# Edits to a minibinder against 50S ribosomal protein L13

The starting design is a 67-residue helical minibinder modelled with its fourth helix lying against 50S ribosomal protein L13.

Target sequence: MIVDAKDLIVGRLATVVSKKALMGEKIDIVNCEKAIITGKKTEIYSRLKKKVDRGSPLKGPFFQAMPDRFVRRVIRGMLPYDQYKGKIAYKRIMCHIGVPEEFRNQKVETIKNANISNSTTLAYLTVGEICKHLRK

Starting binder: MIERLAREDGPSEDDRRILAEAFSMAPDPEEKARRFLEHLREMKREGSENAGNFDAVLFDFLMFLND

In silico complex, binder last:
Amino acid sequence: MIVDAKDLIVGRLATVVSKKALMGEKIDIVNCEKAIITGKKTEIYSRLKKKVDRGSPLKGPFFQAMPDRFVRRVIRGMLPYDQYKGKIAYKRIMCHIGVPEEFRNQKVETIKNANISNSTTLAYLTVGEICKHLRK
Amino acid sequence: MIERLAREDGPSEDDRRILAEAFSMAPDPEEKARRFLEHLREMKREGSENAGNFDAVLFDFLMFLND
Repeated sequence: MIVDAKDLIVGRLATVVSKKALMGEKIDIVNCEKAIITGKKTEIYSRLKKKVDRGSPLKGPFFQAMPDRFVRRVIRGMLPYDQYKGKIAYKRIMCHIGVPEEFRNQKVETIKNANISNSTTLAYLTVGEICKHLRK
Repeated sequence: MIERLAREDGPSEDDRRILAEAFSMAPDPEEKARRFLEHLREMKREGSENAGNFDAVLFDFLMFLND
């Protein structure tokens, strides 16, 4: 299935996608840079900046400030990644910046319960904004 | 498990449902839910402005304590 991440709260997106991937479904997530993270920006940036600046925990598979890798990393947190079934489910999930040409003429789905319109919060930012901030 | 988030009149029914779905496929869903609740309580103790926002706590948990 192809999911449009635009305006979707990333944590709620992760709960749905991780479950579907564990059940055997292949998922492509497009517009990952337009996914939503809620909360006060200064606290979010401060916590993420500390993780990037430590460096040492990133020597293996490293955290990158790229929207596709960022969203995929959030989803990994929901998976039992220390187990084979979690690792296999992770391989079923592919994240993309924008909409790759191969998906332009295909049906793109949404997750209604993950849409920011279902939240009363006024404080949020996009994954793209976060990644741009972290690359500075 | 979910009722523990904030005693009997704690998080919304939608929040409880999201947690149940999120952890239903985990190898130890009770353990994962317990770790989430500990993370939420720790954020509250630290005075986090995001600790009242379920989606913000979930994001933080997925990025910082699940490693």

Binder F59, L62 and M63 cover a largely hydrophobic target surface that includes I37, F70, V74 and M78, while binder D55 and D60 pair with target R12 and R47. The preceding loop meets target T38 to E43, and helix 2 and the loop after it reach target T15, K19 and L22. All structures and outcomes are computational predictions, untested by experiment. Each mutant is made from, and compared with, the best design so far, called the incumbent.

## D14->S, S48->E, N50->H and D60->E

Binder S48 hydrogen-bonds to target E43, N50 to the backbone of target K40, and D60 pairs with target R47. D14 has no stable contact. The mutant scores below the incumbent. E48 and E60 both pair with target R47, but H50 only grazes the surface and binder E49 loses its backbone hydrogen bond. A less well anchored loop may be the cause.

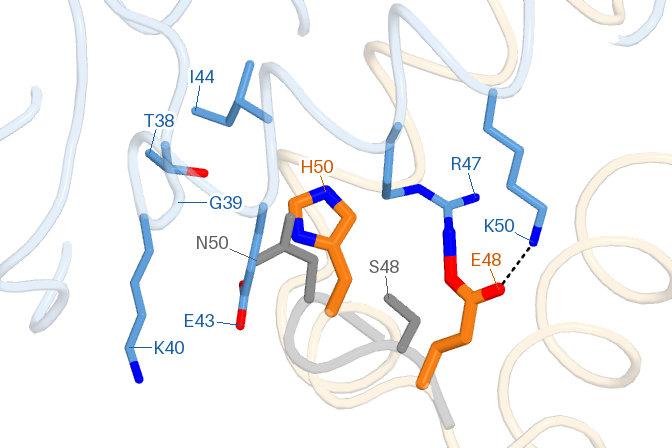
N50->H and S48->E near target K40, E43 and R47, with old side chains gray, new ones orange and target residues blue. In every panel, a dashed line is a polar contact in that particular model; the description keeps to bonds found in a majority of the models.

## S48->N and D67->Q

These edits replace the serine bonded to target E43 and the uninvolved terminal aspartate. They are predicted to be tolerated, and the incumbent stays. N48 loses the hydrogen bond, while Q67 bonds to the backbone of target G77 in place of binder K32, apparently with little net effect.

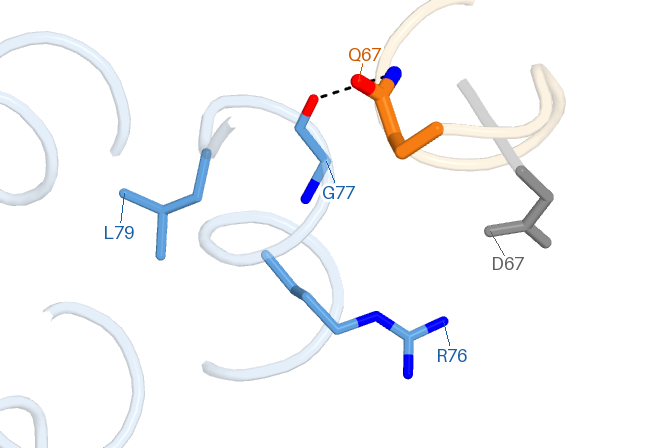
D67->Q near target R76, G77 and L79, with the old binder laid onto the new pose.

## I18->F, K32->R, S48->N and D67->Q

The same pair returns with edits at I18, which has no stable contact, and K32, which bonds to the backbone of target G77. The combination is computed to be favorable and becomes the incumbent. R32 keeps that bond, and F18 brushes target R12 and T15. Since the pair alone was neutral, the gain probably involves F18 or R32, though the contacts hardly explain it.

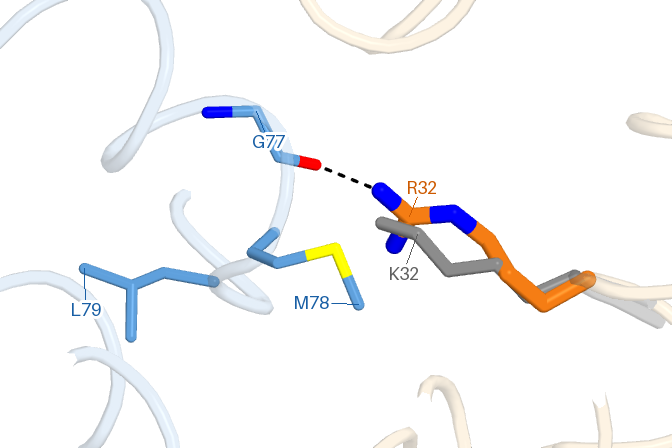
K32->R beside target G77, M78 and L79.

## N53->D and D55->A

Binder N53 hydrogen-bonds to target T38, and D55 rests against target I9 and forms a salt bridge with R12. The result is a large predicted loss. The mutant cannot be placed reliably on the target, so its contacts are unknown. Removing the carboxylate that pairs with target R12 is a plausible cause.

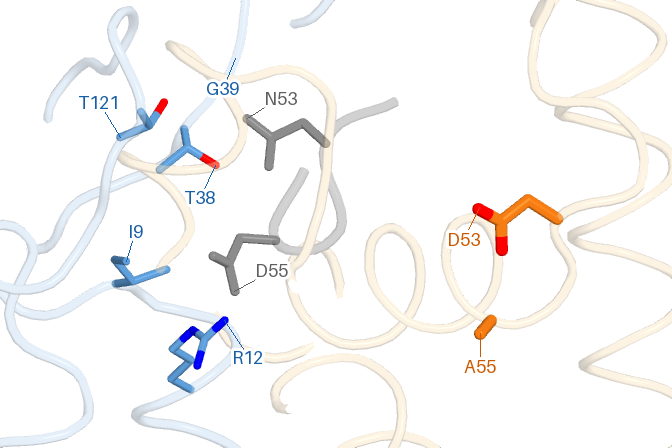
N53->D and D55->A near target I9, R12 and T38, with the mutant laid onto the incumbent's pose.

## A22->S and M25->L

Binder A22 touches target T15, and M25 lies against target K19 and L22. The mutant scores level with the incumbent and is not kept. S22 shifts to target M78, and L25 adds target S18 and M78, while binder F23 leaves that methionine. Packing seems to be redistributed without improving.

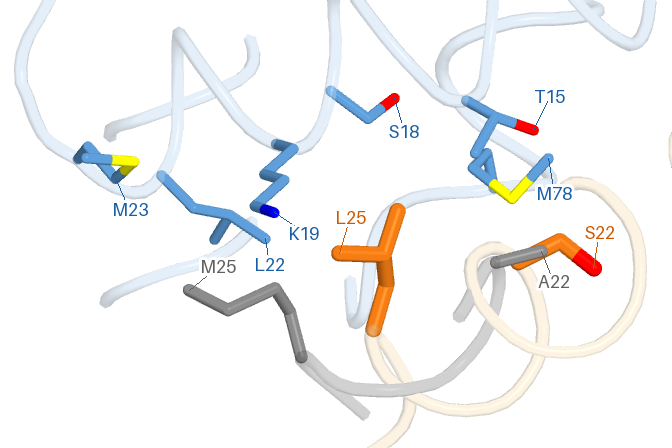
M25->L and A22->S among target T15, S18, K19, L22 and M78.

## E3->Y and E49->Q

Binder E3 makes no lasting contact, while E49 pairs with target K40 but sits near the like-charged target E43. The edits are computed to be neutral and are not carried forward. Y3 stays uninvolved, and Q49 hydrogen-bonds to both target residues. Relief of repulsion may offset the lost salt bridge.

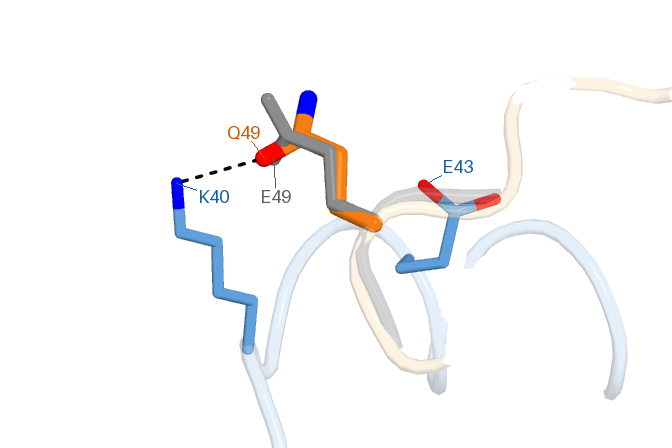
E49->Q beside target K40 and E43.

## A22->H and F59->M

Binder A22 meets target T15, and F59 sits against target I37, F70 and V74. This pair is expected to hurt. H22 moves to target M78, and M59 retains only target I37. A flexible methionine probably fills this hydrophobic site less well than a ring, although the bulkier histidine may contribute.

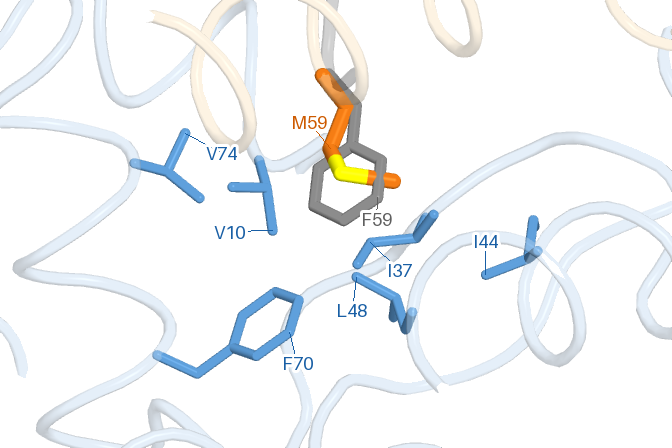
F59->M among target I37, F70 and V74.

## E49->R and N50->A

Binder E49 pairs with the side chain of target K40, and N50 bonds to its backbone. The mutant is predicted to be severely damaging. R49 puts a positive charge beside that lysine, and A50 cannot make the side-chain hydrogen bond. Either change could loosen the loop.

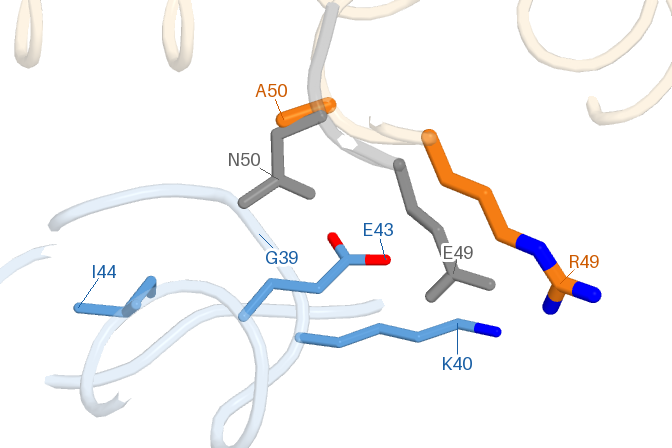
E49->R and N50->A near target G39, K40 and E43.

## F18->I and N53->D

Binder F18 lightly contacts target R12 and T15, and N53 bonds to target T38. The edits are predicted to be tolerated, leaving the incumbent in place. I18 still grazes target R12, and D53 keeps the hydrogen bond. This points to D55->A as the main source of the loss when it accompanied N53->D.

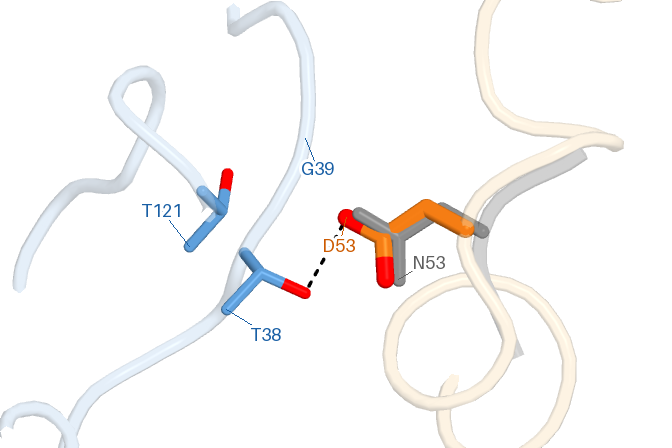
N53->D near target T38, G39 and T121.

## P11->L and L65->G

Binder P11 and L65 lie in loops, and neither has a stable target contact. The mutant is a predicted gain and becomes the incumbent. The new residues are also out of contact, although binder F18 now settles against target R12. The effect may be indirect, and the contacts do not establish its cause.

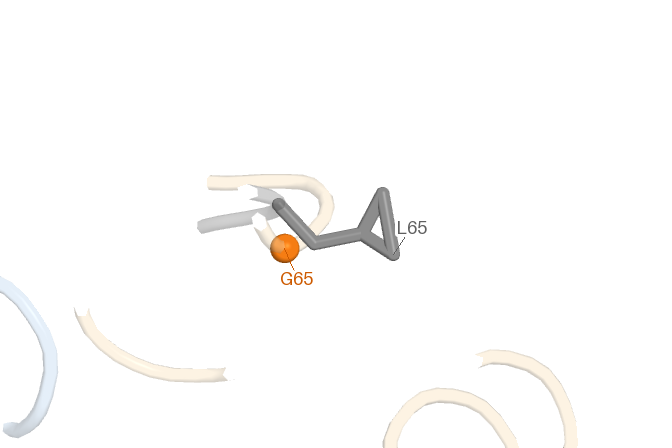
L65->G, with no target residue near enough to be drawn.

## A22->D, R32->T, E49->W and D60->Y

Binder A22 touches target T15, R32 bonds to target G77, and E49 and D60 pair with target K40 and R47. The mutant scores far below the incumbent. D22 gains a salt bridge to target K19, but T32 and W49 disengage, and Y60 meets target R47 without a complementary charge. The lost polar interactions probably outweigh the new one.

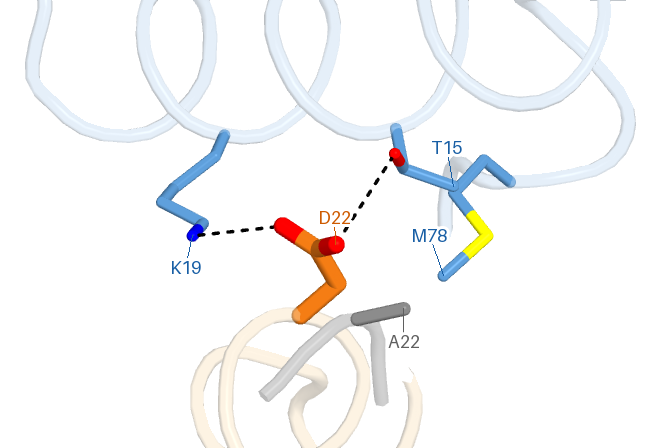
A22->D near target T15, K19 and M78.

## M25->I and L58->F

Binder M25 lies against target K19, L22 and M23, and L58 covers target G11. The pair is predicted to be advantageous and is carried forward. I25 contacts target S18, K19 and L22, while F58 spans target G11 and M78. Glycine's lack of a side chain may leave room for the ring, but neither edit is isolated. The gain comes despite binder E49 losing its salt bridge.

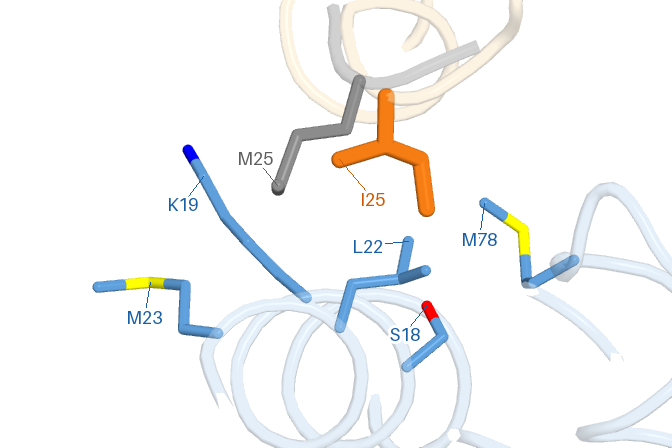
M25->I against target S18, K19 and L22.

## E21->D and L62->V

Binder E21 just reaches target K19. L62 contacts target V74, G77 and M78, and its backbone bonds to target R73. The mutant scores about the same as the incumbent, which stays. D21 forms a salt bridge with target K19, while the shorter V62 loses target M78 and the bond to R73. The effects may cancel, or both may be small.

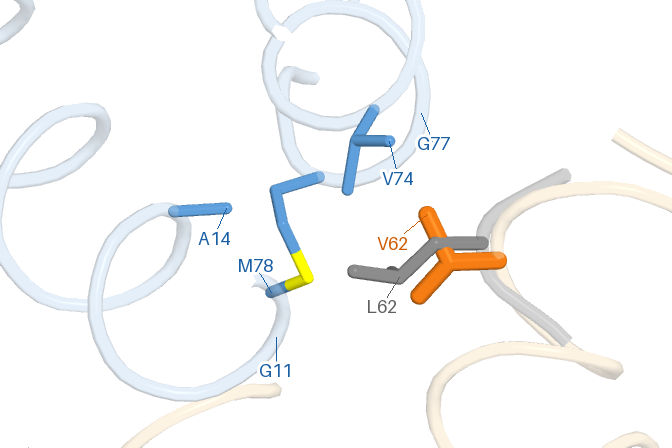
L62->V near target V74, G77 and M78.

## R32->F, E46->D, E49->N and D55->E

Binder R32 bonds to target G77, E46 pairs with target R47, E49 contacts target K40 and E43, and D55 pairs with target R12. The combination is computed to be strongly unfavorable. E55 keeps its salt bridge and N49 bonds to target E43, but F32 trades its hydrogen bond for contact with target M78, and D46 disengages. Losing a donor at 32 and reach at 46 may explain the result.

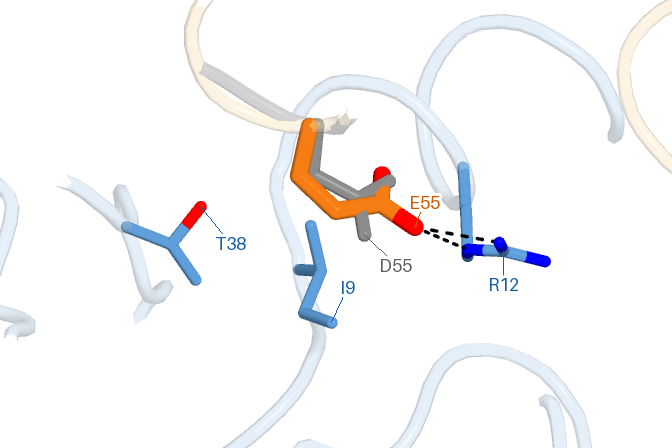
D55->E beside target I9, R12 and T38.

## F18->V, I25->M, D60->E and Q67->D

Binder F18 rests on target R12 and T15, I25 on target S18, K19 and L22, and D60 pairs with target R47. Q67 has no stable partner. A large predicted loss follows. V18 only skims target R12, M25 loses target S18, E60 keeps its salt bridge and D67 remains uninvolved. Thinner packing along this target helix is a likely contributor, though D60->E also appears in an earlier losing mutant.

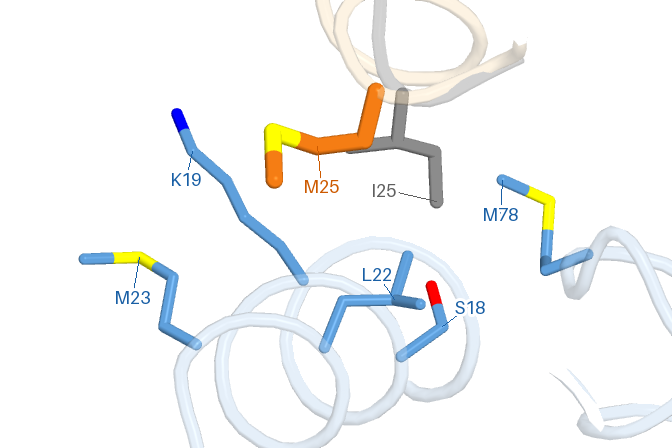
I25->M near target S18, K19 and L22.

## F18->H and A22->Y

Both binder residues touch target T15, and F18 also lies against target R12. The edits are expected to hurt considerably. H18 keeps only target R12, Y22 turns to target M78, and the hydrogen bond from binder R32 moves from target G77 to M78. A more polar ring at 18 or excess bulk at 22 could disturb the seating of helix 2.

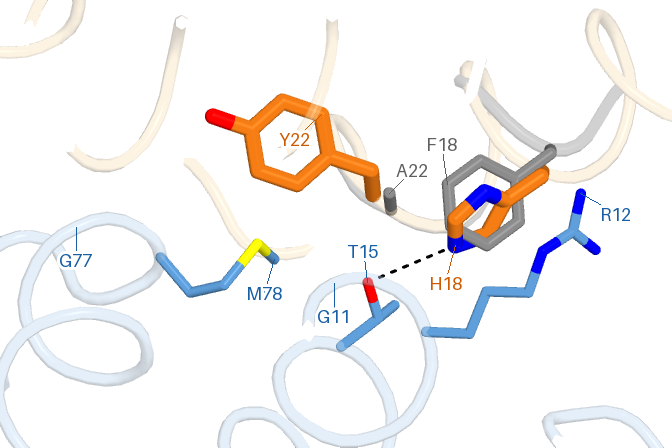
A22->Y and F18->H near target R12, T15, G77 and M78.

## F18->N and L62->V

Binder F18 covers target R12 and T15, and L62 covers target V74, G77 and M78. The mutant scores far below the incumbent. N18 scarcely reaches target R12, and V62 again loses target M78 and the bond to R73. Because L62->V was tolerated alongside E21->D, the small polar residue at 18 is the likelier cause, unless D21 was compensating.

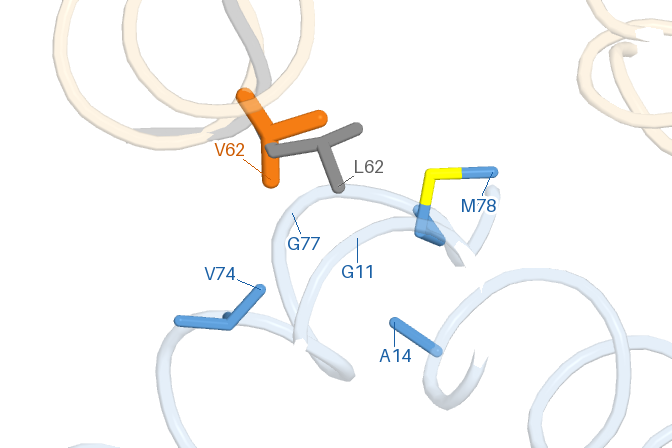
L62->V beside target V74, G77 and M78.

## The resulting design and the target's preferences

The best design overall carries P11->L, I18->F, M25->I, K32->R, S48->N, L58->F, L65->G and D67->Q. It scores far above the starting design, and its interface is predicted with confidence.

Final binder: MIERLAREDGLSEDDRRFLAEAFSIAPDPEERARRFLEHLREMKREGNENAGNFDAVFFDFLMFGNQ

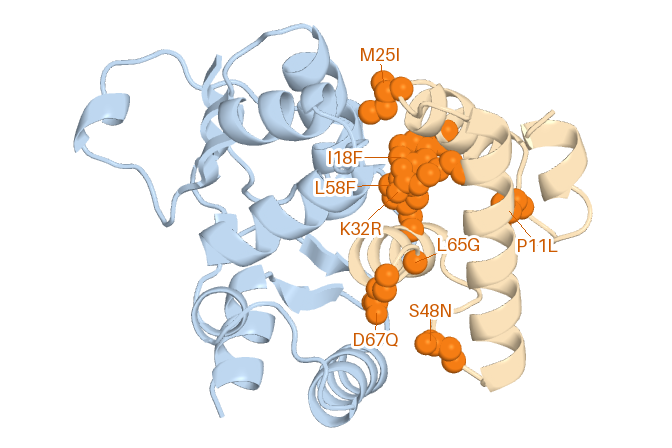
The final complex, with the target pale blue, the binder pale orange and side chains that differ from the start as orange spheres.

Because every mutant combines edits, preferences at single positions are inferences. The predictions favor a large hydrophobic face on binder helix 4, with F58, F59, L62 and M63 covering target G11, I37, F70, V74 and M78, and binder F64 against target L48. Beside it they favor phenylalanine or isoleucine at binder position 18, a small residue at 22 and a branched hydrophobic one at 25.

Around this core, the favored designs place acids at binder 55 for target R12, and at 46 and 60 for target R47. They keep a long hydrogen-bond donor at 32 for the backbone of target G77, asparagine at 50 for the backbone of target K40, and asparagine or aspartate at 53 for target T38. Binder position 49 accepts glutamate or glutamine.

The predictions argue against removing the acid at 55, small or polar residues at 18, bulky rings at 22, methionine at 59, arginine or tryptophan at 49, and giving up the hydrogen bonds at 32 and 50. Extra salt bridges appear in several losing mutants, so the favored course is to preserve these anchors while refining the hydrophobic packing between them.